# Minibinder substitutions against a cyclophilin TM1367-like protein

The target was a cyclophilin TM1367-like domain-containing protein from Bacteroidota.

Target sequence: MMINIRFPRYRVEAELYDTPTGHALYDSLPITRNVIRWGDEIYFEVPVTSILEPGAKAEVQAGDLAYWPNMPAFCIFFGPTPVSRGAQPVAASPVNVVGRLKVLDLQQLKGIHEGENVTLERVS

Starting minibinder: SLLREARRMKRLLRRAERELEAGNREKAEELFMEAVRLYMYIKLKVHRGAVKDPEERRKVERYLREFERTMKKFYEALRQ

Co-folded model of the target and the binder:
């Protein structure tokens, strides 16, 4: 399932995986929020109730999109977080990996500041 | 309240510091990670407008800034 992630000066396409949480996210679009930063992670609340799925994990990869049930939040990982031990992104607790960015442009993503608008929307 | 949660976050970090000084690194990490999760939750709720009283919002935001300043340094010390 293809989506756009839209910021004021940057847009990137992403894929949501064919999972229960991925479908729930897709069905809830569009979503507009303000960016929160946590190292090389962007997160914001989503109106989606889900549970941790088999394969939920804290050690993820740059370019991963995830659902964190604690908020609940949608998470975009693009590099190390404050609890990473190296270059690998690490979430604060296990997340459902629900998709990935089509393109990982670090210069663009690192330039997105806390408080900027973000819109998740279906492609088409 | 989010102010109560912010105070709890600070207490968790203080406990983590004491456990680290005592050599209890596993417990220190557990408490620190709990504080981190609470920080992320509180920050998100503040951005969503959950604190309507401006005085309370300023207090919560002060706790968040204080935690932000210490989080990475403490985690580095924890890993040594």
């Amino acid at each position: 399932m293809m989506i756009n992630i839209r910021f004021p000066r940057y847009r990137v396409e992403a894929e949501l995986y064919d999972t229960p949480t991925g479908h729930a996210l897709y069905d809830s679009l569009p979503i507009t929020r303000n960016v929160i930063r946590w190292g090389d992670e962007i997160y914001f609340e989503v109106p989606v109730t889900s549970i941790l799925e088999p394969g939920a994990k804290a050690e993820v990869q740059a370019g991963d999109l995830a659902y964190w049930p604690n908020m609940p939040a949608f998470c975009i990982f693009f590099g190390p977080t404050p609890v990473s031990r190296g270059a690998q992104p690490v979430a604060a607790s296990p997340v459902n990996v629900v998709g990935r960015l089509k393109v990982l442009d670090l210069q663009q993503l690192k330039g997105i500041h806390e408080g900027e608008n973000v819109t998740l929307e279906r492609v088409s | 309240s989010l102010l109560r949660e912010a105070r709890r976050m600070k207490r968790l970090l203080r406990r983590a510091e004491r456990e680290l000084e005592a050599g209890n690194r596993e417990k220190a990490e557990e408490l620190f990670m709990e504080a981190v999760r609470l920080y992320m939750y509180i920050k998100l709720k503040v951005h969503r407008g959950a604190v309507k009283d401006p005085e309370e919002r300023r207090k919560v935001e002060r706790y968040l800034r204080e935690f932000e300043r210490t989080m990475k340094k403490f985690y580095e010390a924890l890993r040594q």

All structures and binding outcomes described here were predicted by computer, and none was measured.

## 1. Y39E

Y39E replaced Tyr39, a residue on the binder's second helix that only grazed target Trp38. The variant's predicted grip on the target was looser than the starting design's, and it was set aside. Glu39 also made only marginal contact with Trp38, while binder Leu44 lost touch with target Phe44. A carboxylate is probably a poorer neighbour for the indole than an aromatic ring, although the contacts say little about why.

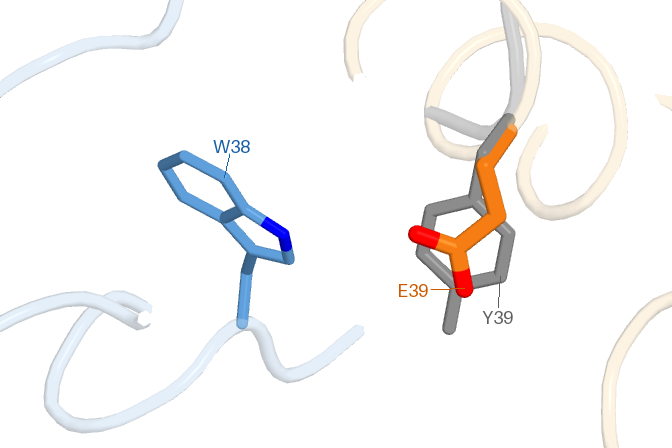
Y39E beside target Trp38, with the old side chain in gray, the new one in orange and target residues in blue. The close-ups each come from a single predicted structure, whose polar contacts are dashed; the description keeps to bonds found in a majority of the models.

## 2. K43E

Binder Lys43, on helix 2, lay against target Ile36 and formed a salt bridge with target Glu114. K43E gave a far worse predicted binder and was dropped. The complex could not be modelled with confidence, so no new contacts could be assigned. Losing the salt bridge and placing a negative charge near Glu114 is the likely cause.

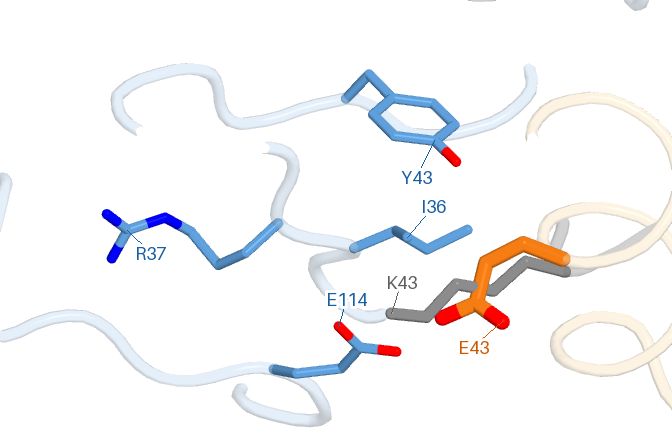
K43E with target Ile36, Arg37, Tyr43 and Glu114.

## 3. M40F

Binder Met40, also on helix 2, nestled against target Trp38, Tyr43 and Trp68, with a backbone hydrogen bond to Tyr43. Upon M40F, the complex was predicted to form less readily, and methionine was retained. Phe40 kept the aromatic neighbours and reached target Ala92, but the hydrogen bond disappeared and the binder shifted. Binder Met33 left target Val83 and Ala92 for Ser93, and binder Val36 lost target Trp38 as binder Tyr39 moved onto it. The rigid ring apparently did not fit without displacing the helix.

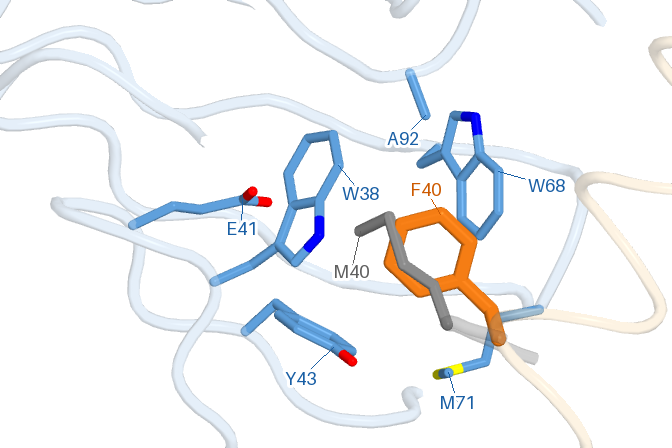
M40F among target Trp38, Glu41, Tyr43, Trp68, Met71 and Ala92.

## 4. L44T

Binder Leu44, one helical turn further along, touched target Ile36, Tyr43, Phe44, Glu45 and Met71. Predicted affinity following L44T was essentially unchanged, so the starting design remained the reference. Thr44 contacted only target Met71. That so much contact could be lost at no evident cost suggested that leucine's bulk contributed little here.

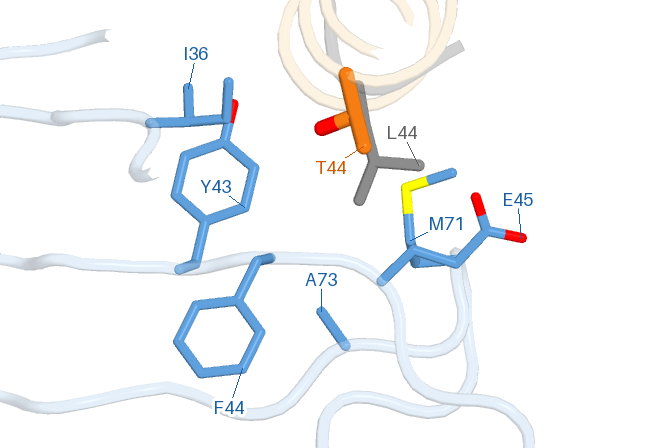
L44T with target Ile36, Tyr43, Phe44, Glu45, Met71 and Ala73.

## 5. M40W

M40W placed tryptophan where binder Met40 met the rings of target Trp38, Tyr43 and Trp68. Carrying it, the binder was expected to be much weaker than the best design so far, and it was discarded. No reliable bound arrangement emerged. Together with M40F, this suggested a site with limited room, in which a larger ring does more damage.

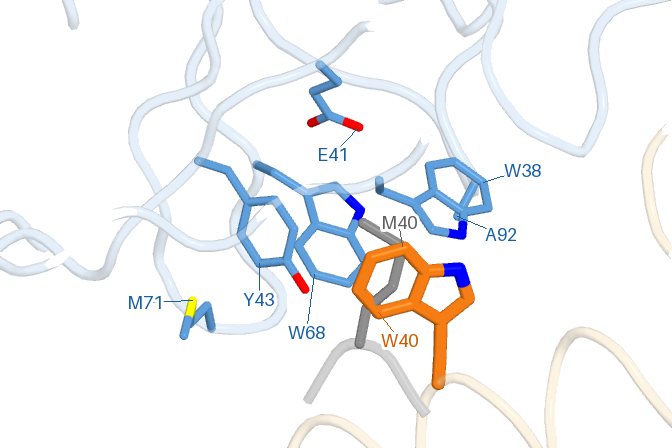
M40W among target Trp38, Glu41, Tyr43, Trp68, Met71 and Ala92.

## 6. L44V

L44V shortened binder Leu44, which spanned target Ile36, Tyr43, Phe44, Glu45 and Met71. The binder bearing it outperformed the starting design in predicted binding and became the best design so far. Val44 gave up Ile36 and Phe44 but held the rest, and binder Lys43 now also packed against target Glu114. A compact side chain may let the helix sit closer. Threonine has a similar shape, but its hydroxyl probably suits the surface of Tyr43 and Met71 less well than a methyl group.

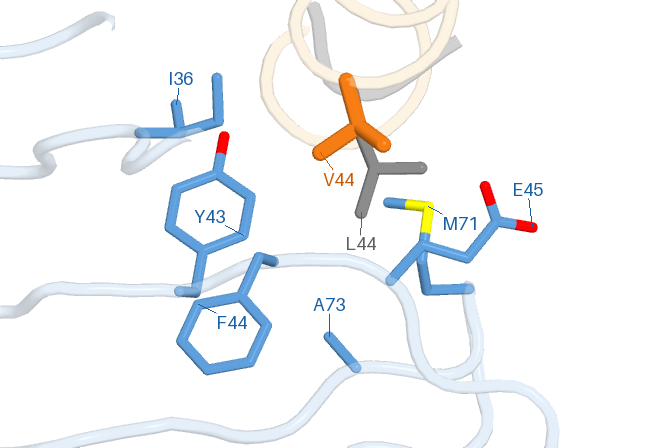
L44V with target Ile36, Tyr43, Phe44, Glu45, Met71 and Ala73.

## 7. V44Y

V44Y put an aromatic ring in place of binder Val44, which rested on target Tyr43, Glu45 and Met71. The variant's modelled grip was looser than before, and valine stayed. Tyr44 reached target Ile36 and Phe44 but lost Tyr43. Binder His47 lost its contacts with target Glu114, and binder Lys43 no longer packed against that residue, consistent with the ring propping this end of the helix away.

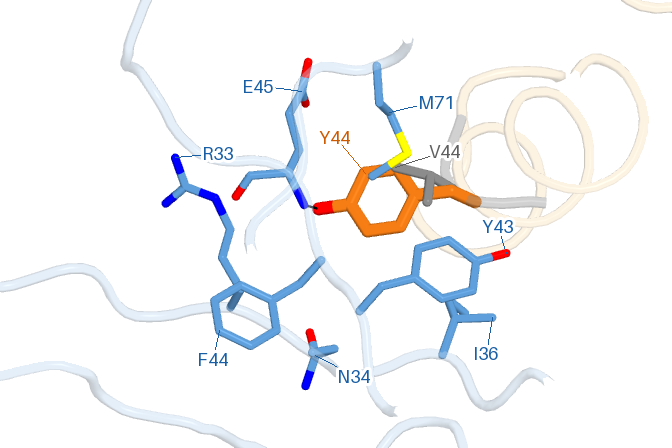
V44Y with target Arg33, Asn34, Ile36, Tyr43, Phe44, Glu45 and Met71.

## 8. F32Q

Binder Phe32, earlier in helix 2, brushed against target Val83. F32Q yielded a worse predicted binder than the L44V design and was not kept. Gln32 touched Val83 just as lightly, and binder Lys43 lost its packing on target Glu114. These small changes did not explain the result, though phenylalanine may help support the binder's own fold.

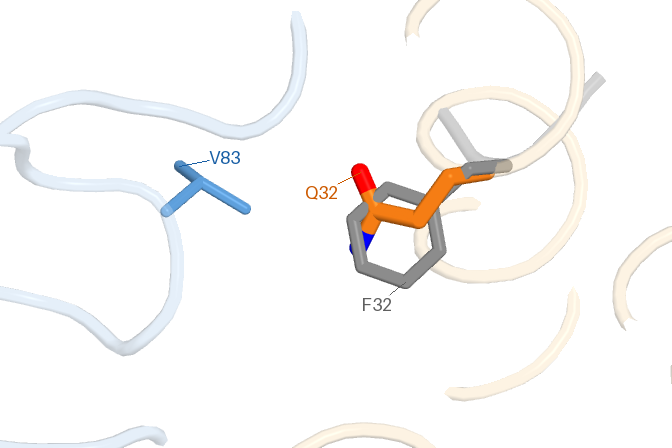
F32Q beside target Val83.

## 9. M40F

M40F was tested again, now alongside Val44, with binder Met40 still seated against target Trp38, Tyr43 and Trp68. Upon this substitution, the modelled complex formed far less readily, and the variant was rejected. Phe40 again reached target Ala92, forfeited the hydrogen bond to Tyr43 and shifted the binder, so that its Met33 and Val36 lost their former partners. The smaller residue at position 44 had evidently not made room for the ring.

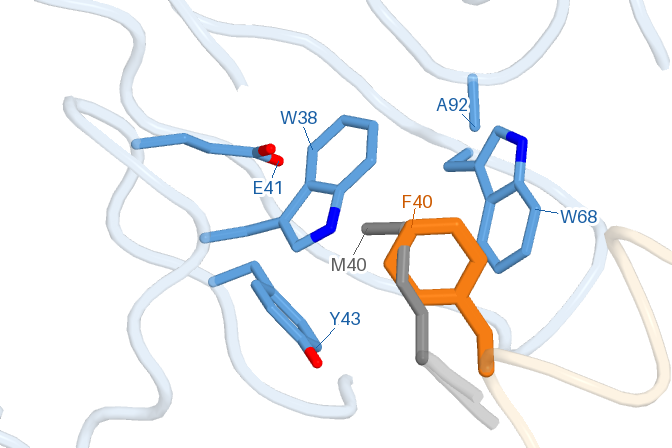
M40F among target Trp38, Glu41, Tyr43, Trp68 and Ala92.

## 10. R37Q

Binder Arg37, on helix 2, lay along target Trp68 and Ala92 and hydrogen-bonded to the Ala92 backbone. Computed affinity following R37Q was higher, making L44V + R37Q the best design so far. Gln37 preserved those interactions, added packing on target Ser93 and formed a hydrogen bond with target Asn70, although binder Lys43 lost its packing on target Glu114. Arginine had no salt bridge to give up, and a shorter, neutral amide probably fitted these loops better.

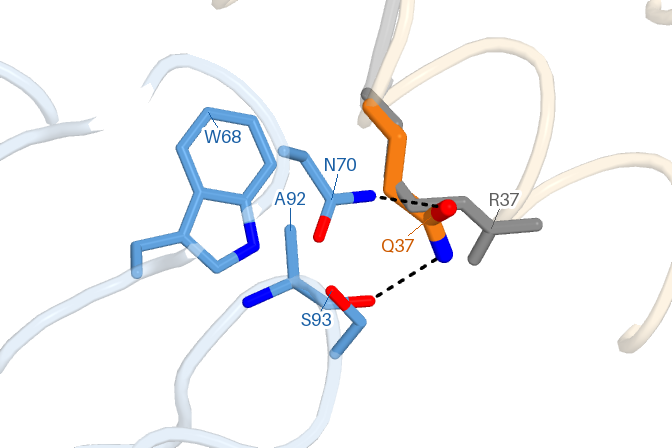
R37Q with target Trp68, Asn70, Ala92 and Ser93.

## 11. Y39F

Y39F removed the hydroxyl from binder Tyr39, at the edge of target Trp38. Carrying it, the binder was predicted to be no different from the best design so far, and tyrosine was left in place. Phe39 made the same glancing contact. Set against Y39E, this implied that the ring mattered more than the hydroxyl.

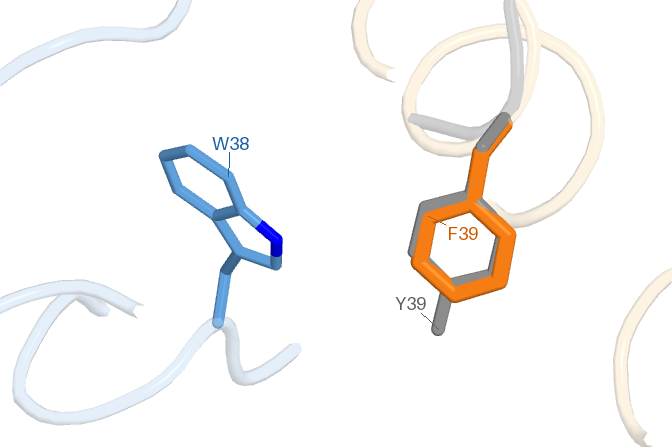
Y39F beside target Trp38.

## 12. K43F

K43F exchanged binder Lys43, which packed on target Ile36 and paired with target Glu114, for an uncharged ring. The binder bearing it badly underperformed the best design so far in predicted binding and was abandoned. Its placement on the target was too uncertain to yield contacts. Since glutamate and phenylalanine both failed, the position probably needed the positive charge, with hydrophobic contact to Ile36 an inadequate replacement.

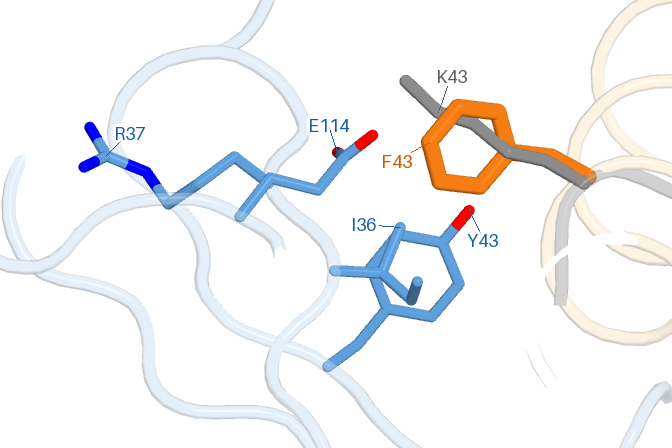
K43F, superimposed on the earlier design's pose, with target Ile36, Arg37, Tyr43 and Glu114.

## 13. R79Q

Binder Arg79, near the end of helix 3, leaned on target Arg85, bringing like charges together. The R79Q variant's predicted grip was no tighter or looser than before, so arginine stayed. Gln79 kept the packing and replaced the charge pairing with a hydrogen bond to Arg85. The contact may be too peripheral and solvent-exposed for either interaction to matter much.

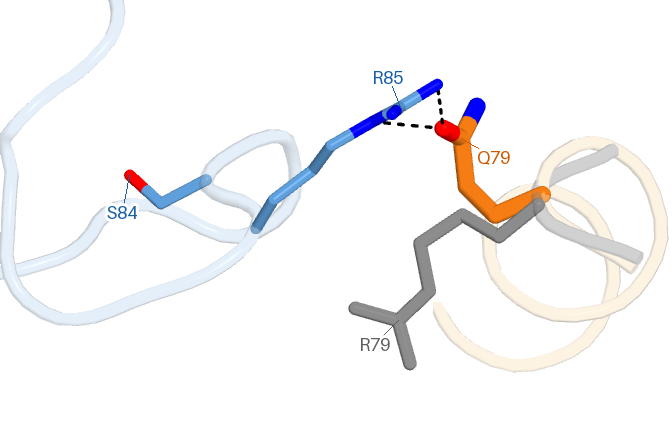
R79Q with target Ser84 and Arg85.

## 14. K45E

Binder Lys45, on helix 2, formed a salt bridge with target Glu45 and touched target Met71. K45E produced a far worse predicted binder and was not pursued. The new glutamate made no lasting contact with the target. Binder Arg48 also moved off target Arg33, and binder Gln37 lost target Ser93. Turning an attraction into a repulsion likely loosened the helix beyond the substituted site.

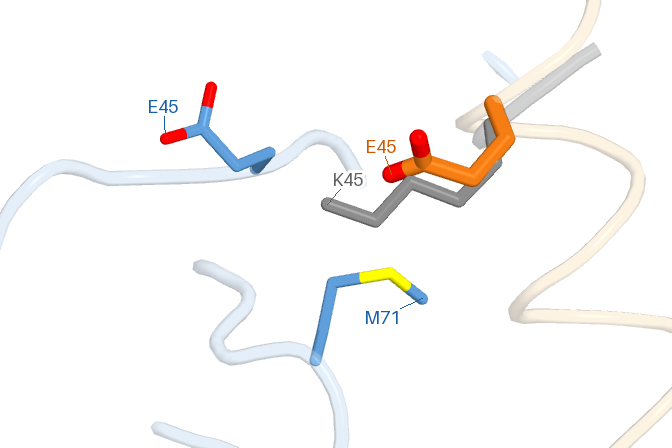
K45E with target Glu45 and Met71.

## 15. V44M

V44M lengthened binder Val44, which in this design touched target Tyr43 and Met71. Upon V44M, the complex was expected to form less readily, and valine was kept. Met44 reached target Ile36 and Glu45 but lost Tyr43, and binder Lys45 came off target Met71. Even a flexible side chain seemed to fit less well here than a short, branched one.

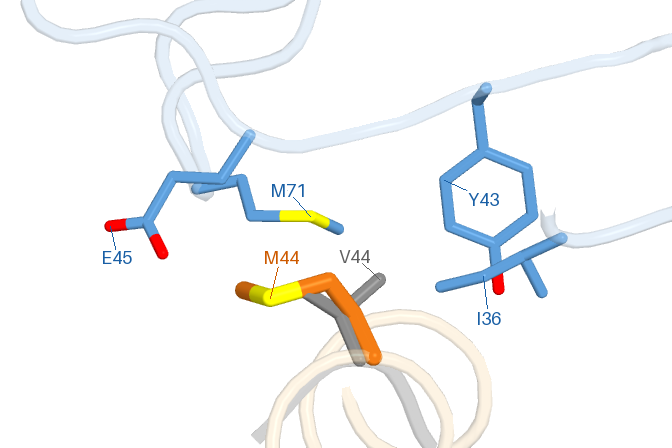
V44M with target Ile36, Tyr43, Glu45 and Met71.

## 16. M40L

M40L introduced a branched aliphatic side chain where binder Met40 met target Trp38, Tyr43 and Trp68. Modelled affinity was about the same, and the best design so far kept its methionine. Leu40 reproduced the packing and the backbone hydrogen bond to Tyr43, while binder Lys43 gained a hydrogen bond to the backbone of target Arg37. The site appeared to accept a nonpolar chain of about methionine's size, with no need for sulfur.

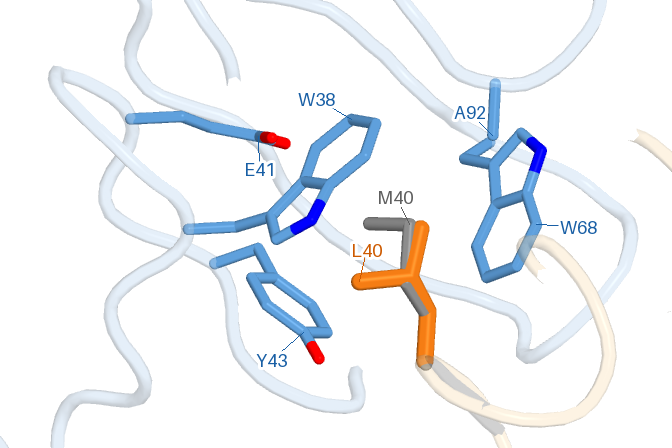
M40L among target Trp38, Glu41, Tyr43, Trp68 and Ala92.

## 17. Y39W

Y39W enlarged the ring of binder Tyr39, which only skimmed target Trp38. Carrying it, the binder was predicted to be stronger, and L44V + R37Q + Y39W became the best design so far. Trp39 packed firmly on Trp38, and Met71 of the binder's third helix joined it there. The larger indole probably closed a gap that tyrosine and phenylalanine could not. Binder Gln37 lost its hydrogen bond to target Asn70, which therefore seemed dispensable.

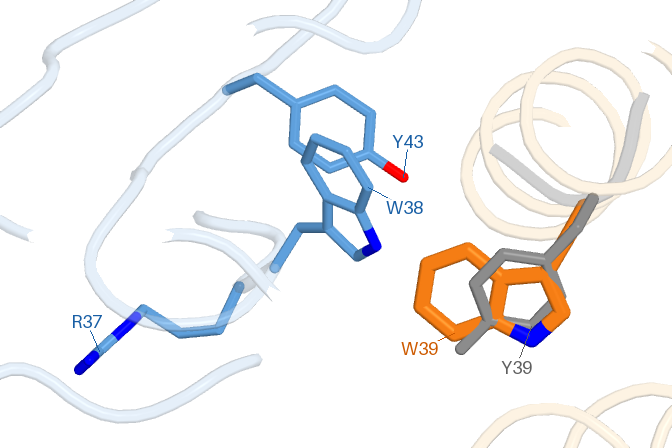
Y39W with target Arg37, Trp38 and Tyr43.

## 18. M33L

Binder Met33, on helix 2, packed against the target's loop residues Val83 and Ala92. The binder bearing M33L performed like the best design so far in predicted binding, and the substitution was not adopted. Leu33 only just reached either residue. Close packing there was apparently not critical, at least with another nonpolar side chain in place.

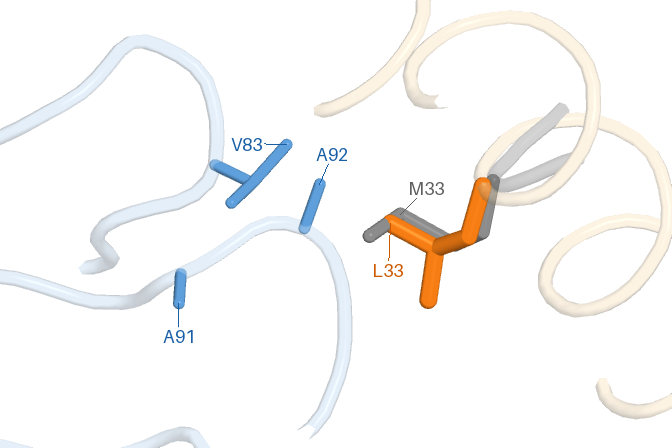
M33L with target Val83, Ala91 and Ala92.

## 19. V44M

V44M was repeated in the design containing Trp39, where binder Val44 still rested on target Tyr43 and Met71. The variant's predicted grip was looser than before, and it was set aside. Met44 again lost Tyr43 while touching target Glu45. Binder Lys45 lost its salt bridge to that glutamate, and binder Tyr41 left target Met71. New hydrogen bonds from binder Gln37 to target Asn70 and from binder His47 to target Glu114 did not compensate. The longer chain probably crowded its neighbours.

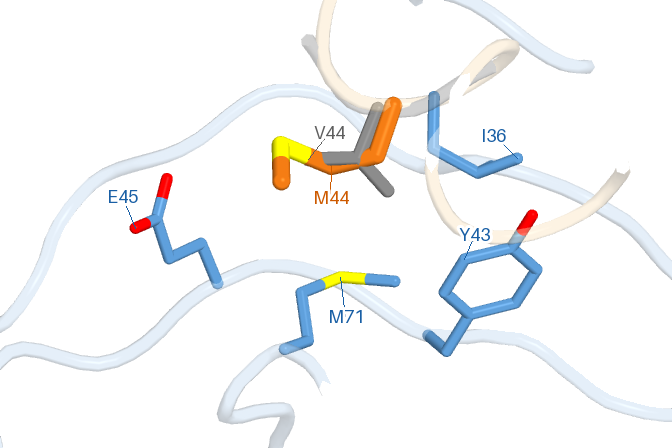
V44M with target Ile36, Tyr43, Glu45 and Met71.

## Final design and the target's preferences

The best design overall carried R37Q + Y39W + L44V. It was predicted to bind far better than the starting design, and its interface was modelled with confidence.

Final sequence: SLLREARRMKRLLRRAERELEAGNREKAEELFMEAVQLWMYIKVKVHRGAVKDPEERRKVERYLREFERTMKKFYEALRQ

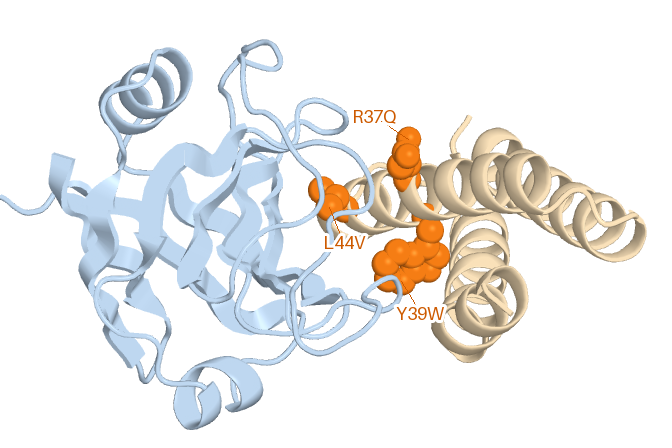
The final complex, with the target in pale blue, the binder in pale orange and side chains that differ from the start as orange spheres.

The predictions favored an interface carried mainly by helix 2 of the binder, with a closely fitted nonpolar centre. Binder position 40 needed a medium-sized, non-aromatic side chain, methionine or leucine, against target Trp38, Tyr43 and Trp68. Position 44 did best with a small hydrophobic residue, valine, on target Tyr43 and Met71. A large ring paid off at position 39, where tryptophan could reach target Trp38, and a neutral glutamine at position 37 suited target Trp68, Ala92 and Ser93.

The predictions also favored keeping binder Lys43 and Lys45, which formed salt bridges with target Glu114 and Glu45, respectively. Phenylalanine was preferred to glutamine at binder position 32 for reasons that remained unclear, while positions 33 and 79 tolerated the substitutions tried.

The changes to avoid, by these predictions, were glutamate at binder positions 39, 43 or 45, aromatic rings at 40, 43 or 44, and methionine at 44. Touching more of the target was no guarantee of better predicted binding, since the longer side chains at position 44 reached further but cost their neighbours contacts.